Q: What is the target?

A: It is a MerR family transcriptional regulator from Rhodocyclales, possibly just one domain of the protein.

Q: Here is the target sequence: MTSLPTYGFDELCALVELPARTVRYYIQMGLVDRPDGLNRGAKYTTRHVEQLLSIVKWQGAGLSLERIRELLYGNVETVPPKRQVPGSIEVWSRLLVASGIELNVEAGASGLSPEELRTFFTKVLGAYQEAKNIKGEGSGDE

And here is the starting minibinder: SEADERWVRLLMRYYRRLRRIMGYSPREAAAAVIFVIESSSLPEEEKRAIIRRIRRLIEAEEAAQ

Where is the site?

A: It spans the target's helical residues E11, A14, L15 and T46 through A61, with loop residues P5, Y7 and E17. Hydrophobic side chains lie among charged ones, facing the binder's first two helices. Every structure and outcome here is computed, not measured.

Q: The first design is R17K/E28R/F35H/L42I. Binder R17 forms a salt bridge with target E17 and touches L15. Binder E28 meets target M1, binder F35 meets target L4 and T46, and binder L42 has no steady partner. How well does this variant bind?

A: Probably less well than before, so the parent sequence stays. No reliable pose emerges, and the blame cannot be divided among the mutations.

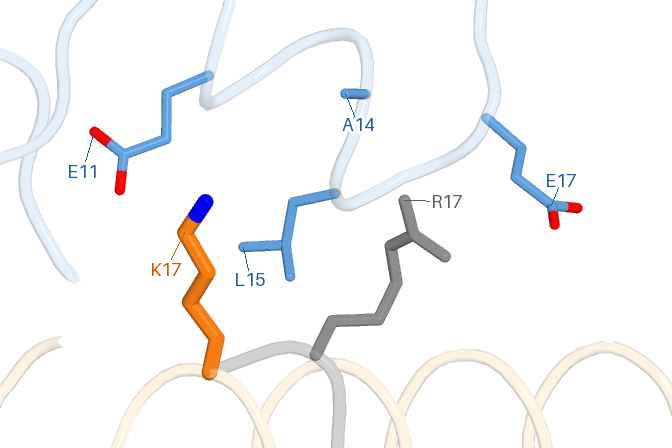
R17K near target E11, A14, L15 and E17, with the old side chain gray, the new one orange and target residues blue. The close-ups each come from a single predicted structure, whose polar contacts are dashed; the text follows the consensus of the predictions, so the two can differ.

Q: Binder A3 has no lasting contact, while I21 rests on target A14. Would A3K/I21V make the complex more or less stable?

A: Less stable, by prediction, and the mutations are dropped. The binder's placement becomes uncertain. Valine may be too short to reach the target's small alanine, though the added lysine could also matter.

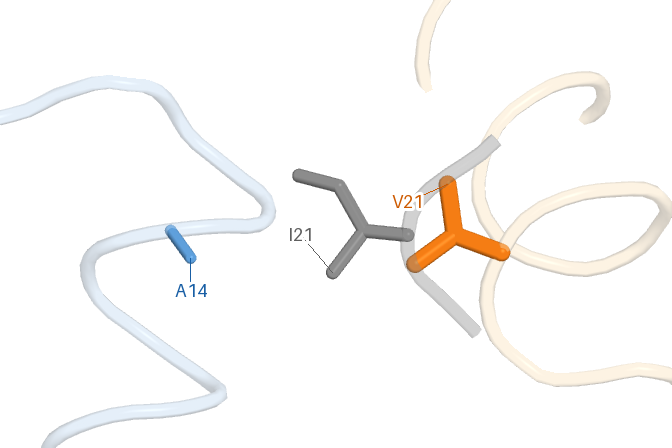
I21V beside target A14.

Q: Binder L10 lies against target V56 and K57, and binder S39 grazes target R47. Does L10Q/S39K bind more tightly than the parent sequence?

A: No, it is predicted to bind less tightly, with no dependable pose, and is set aside. Glutamine puts a polar group on a hydrophobic patch, and lysine brings positive charge near the target's arginine. Either could hurt.

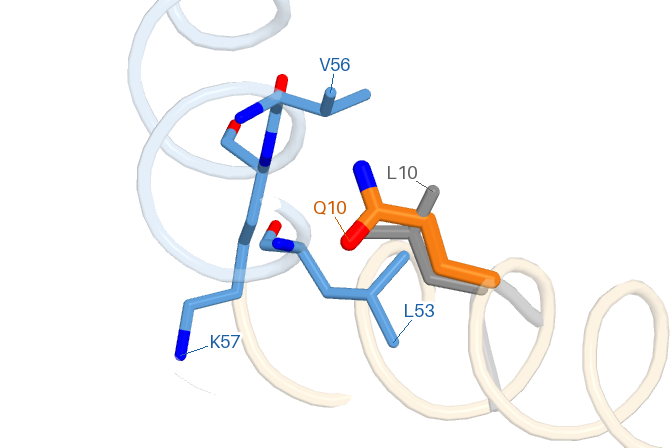
L10Q, laid onto the earlier pose, with target L53, V56 and K57.

Q: Binder E28 touches target M1. Does E28Q raise, lower or preserve binding?

A: It lowers predicted binding and is not kept. The model cannot settle on a pose. The mutation removes a charge with little change in size, but the old contact does not explain why that matters.

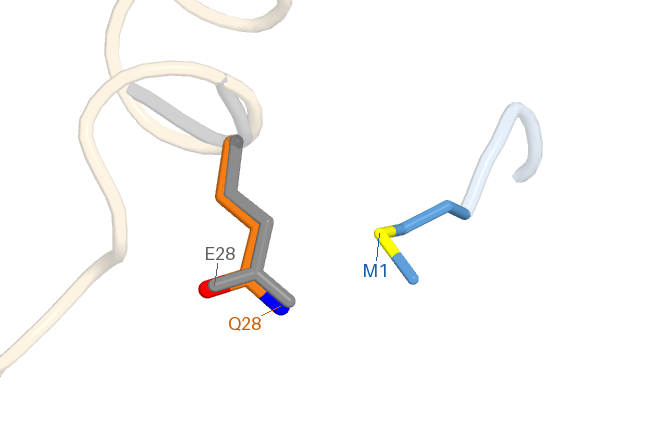
E28Q, laid onto the earlier pose, with target M1.

Q: Binder F35 sits against target L4 and T46. Is binding lost with F35Y?

A: Yes, predicted binding declines, so the parent sequence stands. Without a trustworthy pose, it is unclear why the added hydroxyl is unfavorable in this sequence.

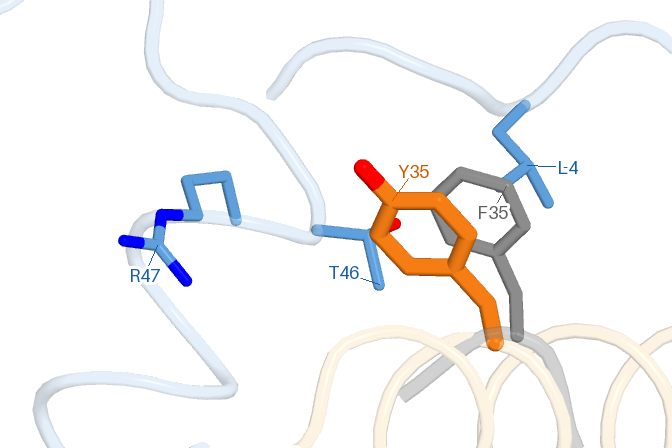
F35Y, laid onto the earlier pose, with target L4, T46 and R47.

Q: Binder Y14 hydrogen-bonds to target Y7 and touches L15, V49 and L53. Binder A32 brushes target T46, binder F35 meets target L4 and T46, and binder E45 has no partner. What is the expected outcome of Y14F/A32S/F35Y/E45R?

A: Probably much improved binding, and this becomes the parent sequence. Binder F14 gives up the hydrogen bond but keeps its hydrophobic neighbors. Binder Y35 adds target P5, binder S32 skims target P5, Y7 and T46, and binder R45 stays free. Binder S39 gains a hydrogen bond to target T46.

Phenylalanine may suit the nonpolar patch better than tyrosine, though nothing isolates it. Since F35Y alone is unfavorable, its companions either outweigh it or change how it fits.

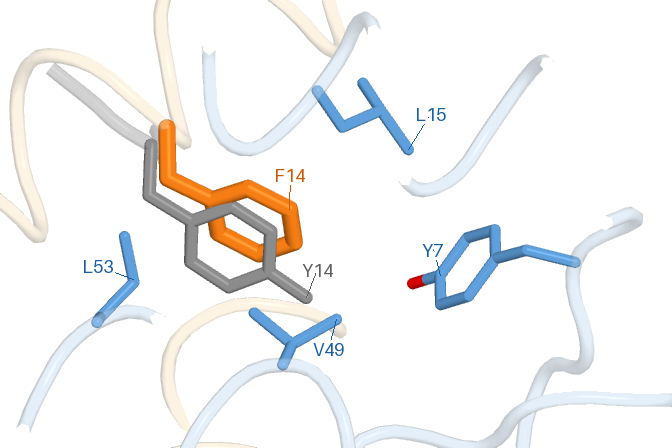
Y14F among target Y7, L15, V49 and L53.

Q: Binder L42, in a loop, has no regular contact with the target. After L42E, how well does the binder bind?

A: Probably better than before, and the mutation is carried forward. Binder E42 forms a salt bridge with target K57, while binder R6 leaves that lysine. Giving a positive side chain an acidic partner plausibly explains the gain.

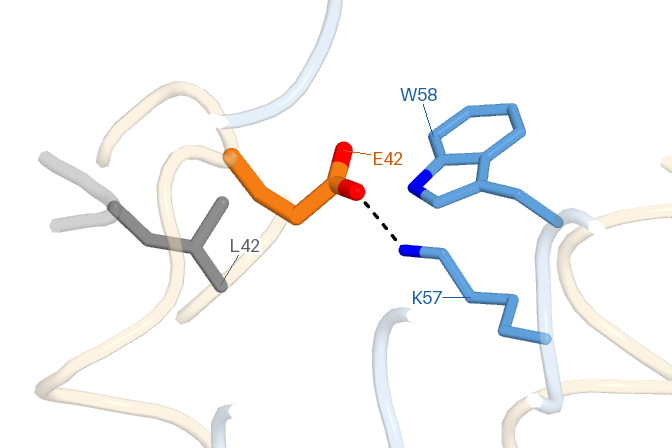
L42E near target K57 and W58.

Q: Binder L10 now touches target L53, V56 and K57, and binder V36 touches target E50. With L10Y/V36R, would the complex be more or less stable?

A: Much less stable in the prediction, with no credible pose, so both are discarded. Arginine might seem a match for the target's glutamate, but both mutations put larger side chains into packed positions, and crowding is a possible cause.

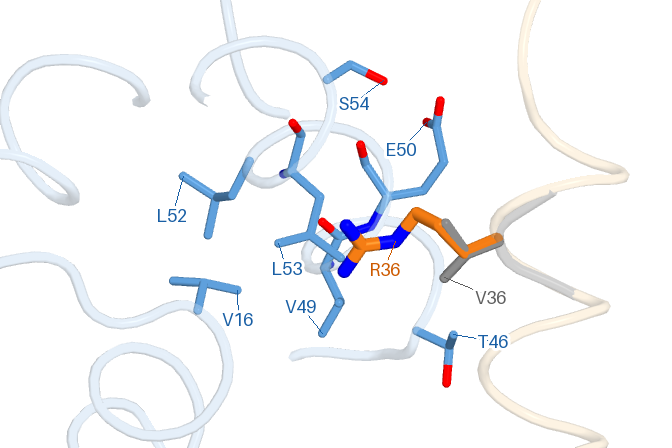
V36R, laid onto the earlier pose, with target V16, T46, V49, E50, L52, L53 and S54.

Q: Binder S41 is a loop residue with no steady partner. Does S41A bind more tightly than the parent sequence?

A: No, it is expected to bind about as tightly, and the serine stays. The alanine only grazes target L71, probably too lightly to matter.

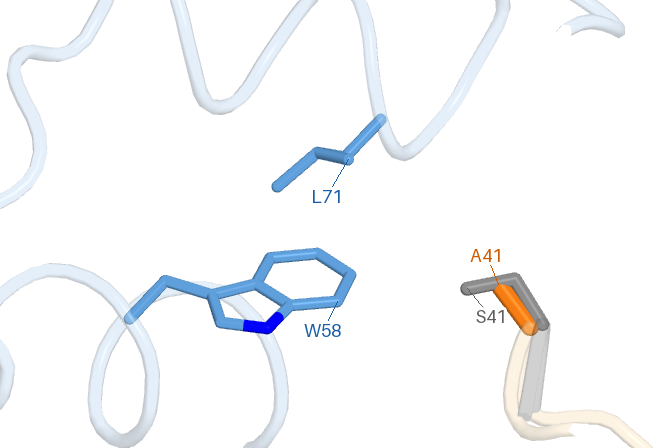
S41A near target W58 and L71, with the old binder laid onto the new pose.

Q: Binder Y24 now hydrogen-bonds to target Y7, while binder A3 and R27 make no lasting contact. Does A3V/Y24L/R27S raise, lower or preserve binding?

A: It raises predicted binding, giving a new parent sequence. Binder L24 loses the hydrogen bond and just brushes target P5, while binder V3 and S27 have no steady partners. These contacts do not explain the gain, but the hydrogen bond appears dispensable.

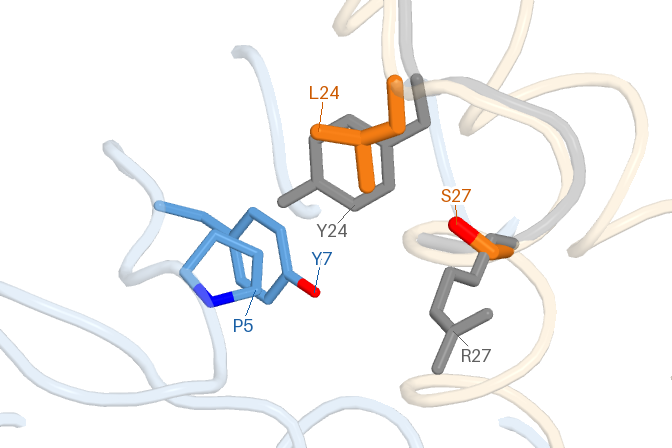
Y24L and R27S, with target P5 and Y7.

Q: Binder L18 rests on target Y7 and L15, and binder E42 pairs with target K57. Binder L24 and A31 lightly touch target P5 and L4, respectively. Is binding lost with L18K/L24I/A31L/E42P?

A: Yes, predicted binding falls sharply, and none is kept. Binder K18 retains both neighbors and hydrogen-bonds to target Y7, but binder I24, L31 and P42 have no steady contacts. Placing a charge against the target's leucine may cost more than the new bond repays. The lost salt bridge or a loop stiffened by proline could also contribute.

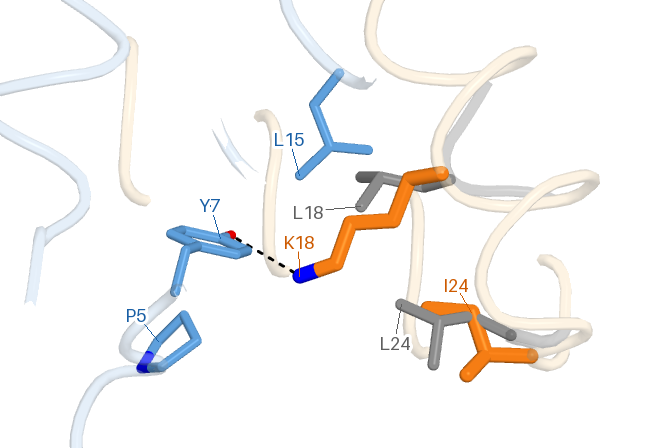
L18K and L24I with target P5, Y7 and L15, the old binder laid onto the new pose.

Q: Binder E59, in the third helix, has no partner on the target. What is the expected outcome of E59R?

A: Probably unchanged binding, and the parent sequence remains. The arginine finds no partner either, so this position seems too remote for the charge reversal to matter.

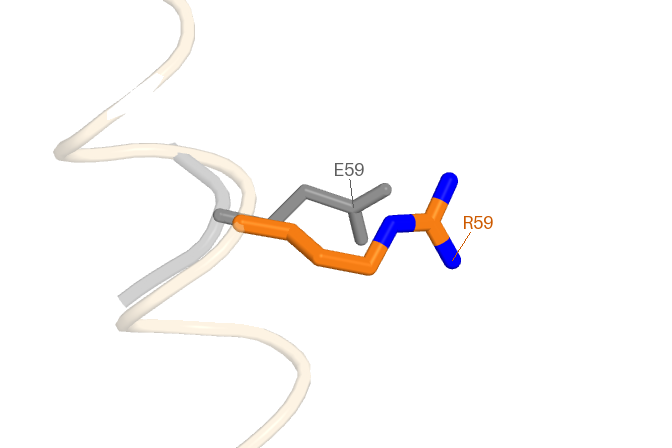
E59R, with no target residue close enough to draw.

Q: Binder R6 touches target G60, and binder F14 covers target L15, V49 and L53. Binder R17 meets target L15 and pairs with E17, while binder L24 skims target P5. After R6Q/F14Y/R17F/L24P, how well does the binder bind?

A: Probably far less well, and the design is dropped. It has no well-defined pose. It returns a hydroxyl to the hydrophobic patch and removes the charge needed for a salt bridge, both plausible but unseparated causes.

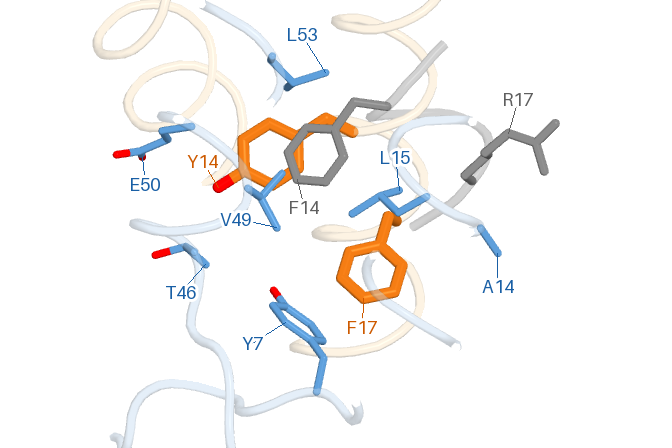
F14Y and R17F with target Y7, A14, L15, T46, V49, E50 and L53.

Q: Binder R6 still touches target G60, and binder Y35 lies against target L4, T46 and R47. Would R6L/Y35A make the complex more or less stable?

A: More stable, by prediction, so this becomes the parent sequence. Binder L6 meets target K57 and G60, and binder V3 now reaches target K57 and W58. Binder R17 adds a hydrogen bond to the backbone of target A14. Binder A35 only grazes target T46, and binder E42 loses its salt bridge.

Leucine may suit the hydrocarbon stem of the target's lysine better than a like-charged arginine does, though the smaller residue at binder position 35 could also help the helices settle.

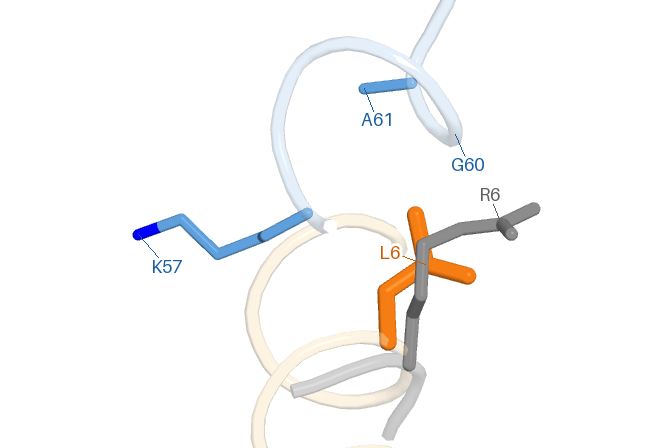
R6L with target K57, G60 and A61.

Q: Binder L11 brushes target L53, binder F14 covers target L15, V49 and L53, and binder L18 touches target L15. Binder S39 has a backbone hydrogen bond with target R47 and touches E50. Does L11N/F14N/L18V/S39E bind more tightly than the parent sequence?

A: No, predicted binding is far weaker, with no convincing pose, and it is not adopted. The mutations strip hydrophobic bulk from the first helix and put an acid beside target E50. Either change could undermine the interface.

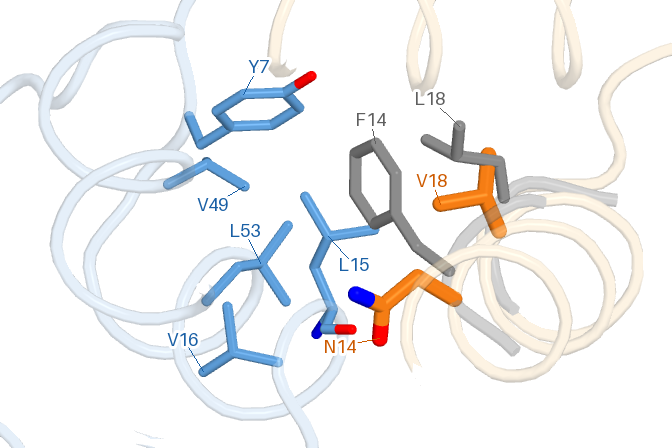
F14N and L18V with target Y7, L15, V16, V49 and L53.

Q: Binder L6 meets target K57 and G60, and binder I21 rests on target A14. Binder R17 touches target A14 and L15, hydrogen-bonds to the backbone of the former and pairs with target E17. Does L6M/R17H/I21V raise, lower or preserve binding?

A: It lowers predicted binding greatly, so the parent sequence holds. Binder H17 still touches target A14 and L15 but loses both polar links. Binder V21 no longer holds target A14, and binder M6 keeps only target K57. The shorter side chains at 17 and 21 probably lack reach, and histidine is mostly uncharged.

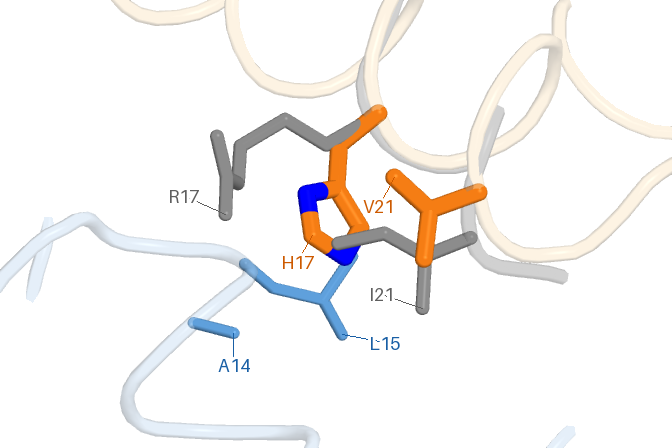
R17H and I21V with target A14 and L15, the old binder laid onto the new pose.

Q: Which design is best overall?

A: The one reached with R6L/Y35A. It has a confidently modelled interface and is predicted to bind far better than the start.

Its sequence is: SEVDELWVRLLMRFYRRLRRIMGLSPSEAAASVIAVIESSSEPEREKRAIIRRIRRLIEAEEAAQ

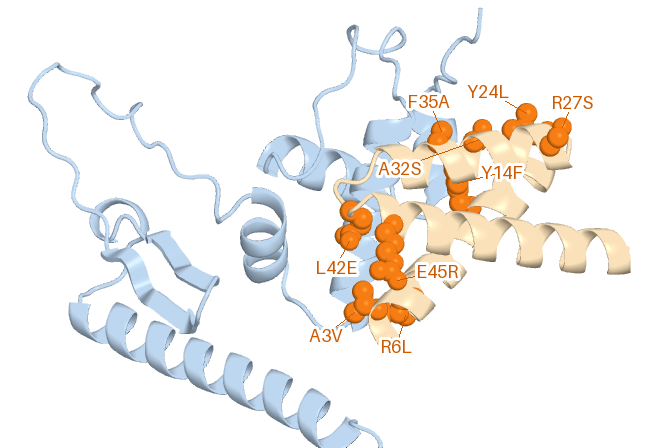
The final complex, with the target pale blue, the binder pale orange and side chains that differ from the start as orange spheres.

Q: What does this target want from a binder?

A: The predictions favor a hydrophobic face on the first helix. Binder F14 and L18 cover the target patch around L15, and binder I21 and M22 extend toward target A14 and Y7. Binder V3, L6, W7 and L10 surround target K57. At the edge, binder R13 and R17 supply long, positive side chains for target E17, while compact binder V36, S39 and S40 fit against target E50.

An acid at binder position 42 is favored when introduced, though its salt bridge does not persist, and position 35 needs no aromatic ring. The predictions disfavor designs that make the hydrophobic face polar, enlarge binder residues 10 and 36, shorten I21 or replace R17. Those warnings come from combined mutations, so each is less certain on its own.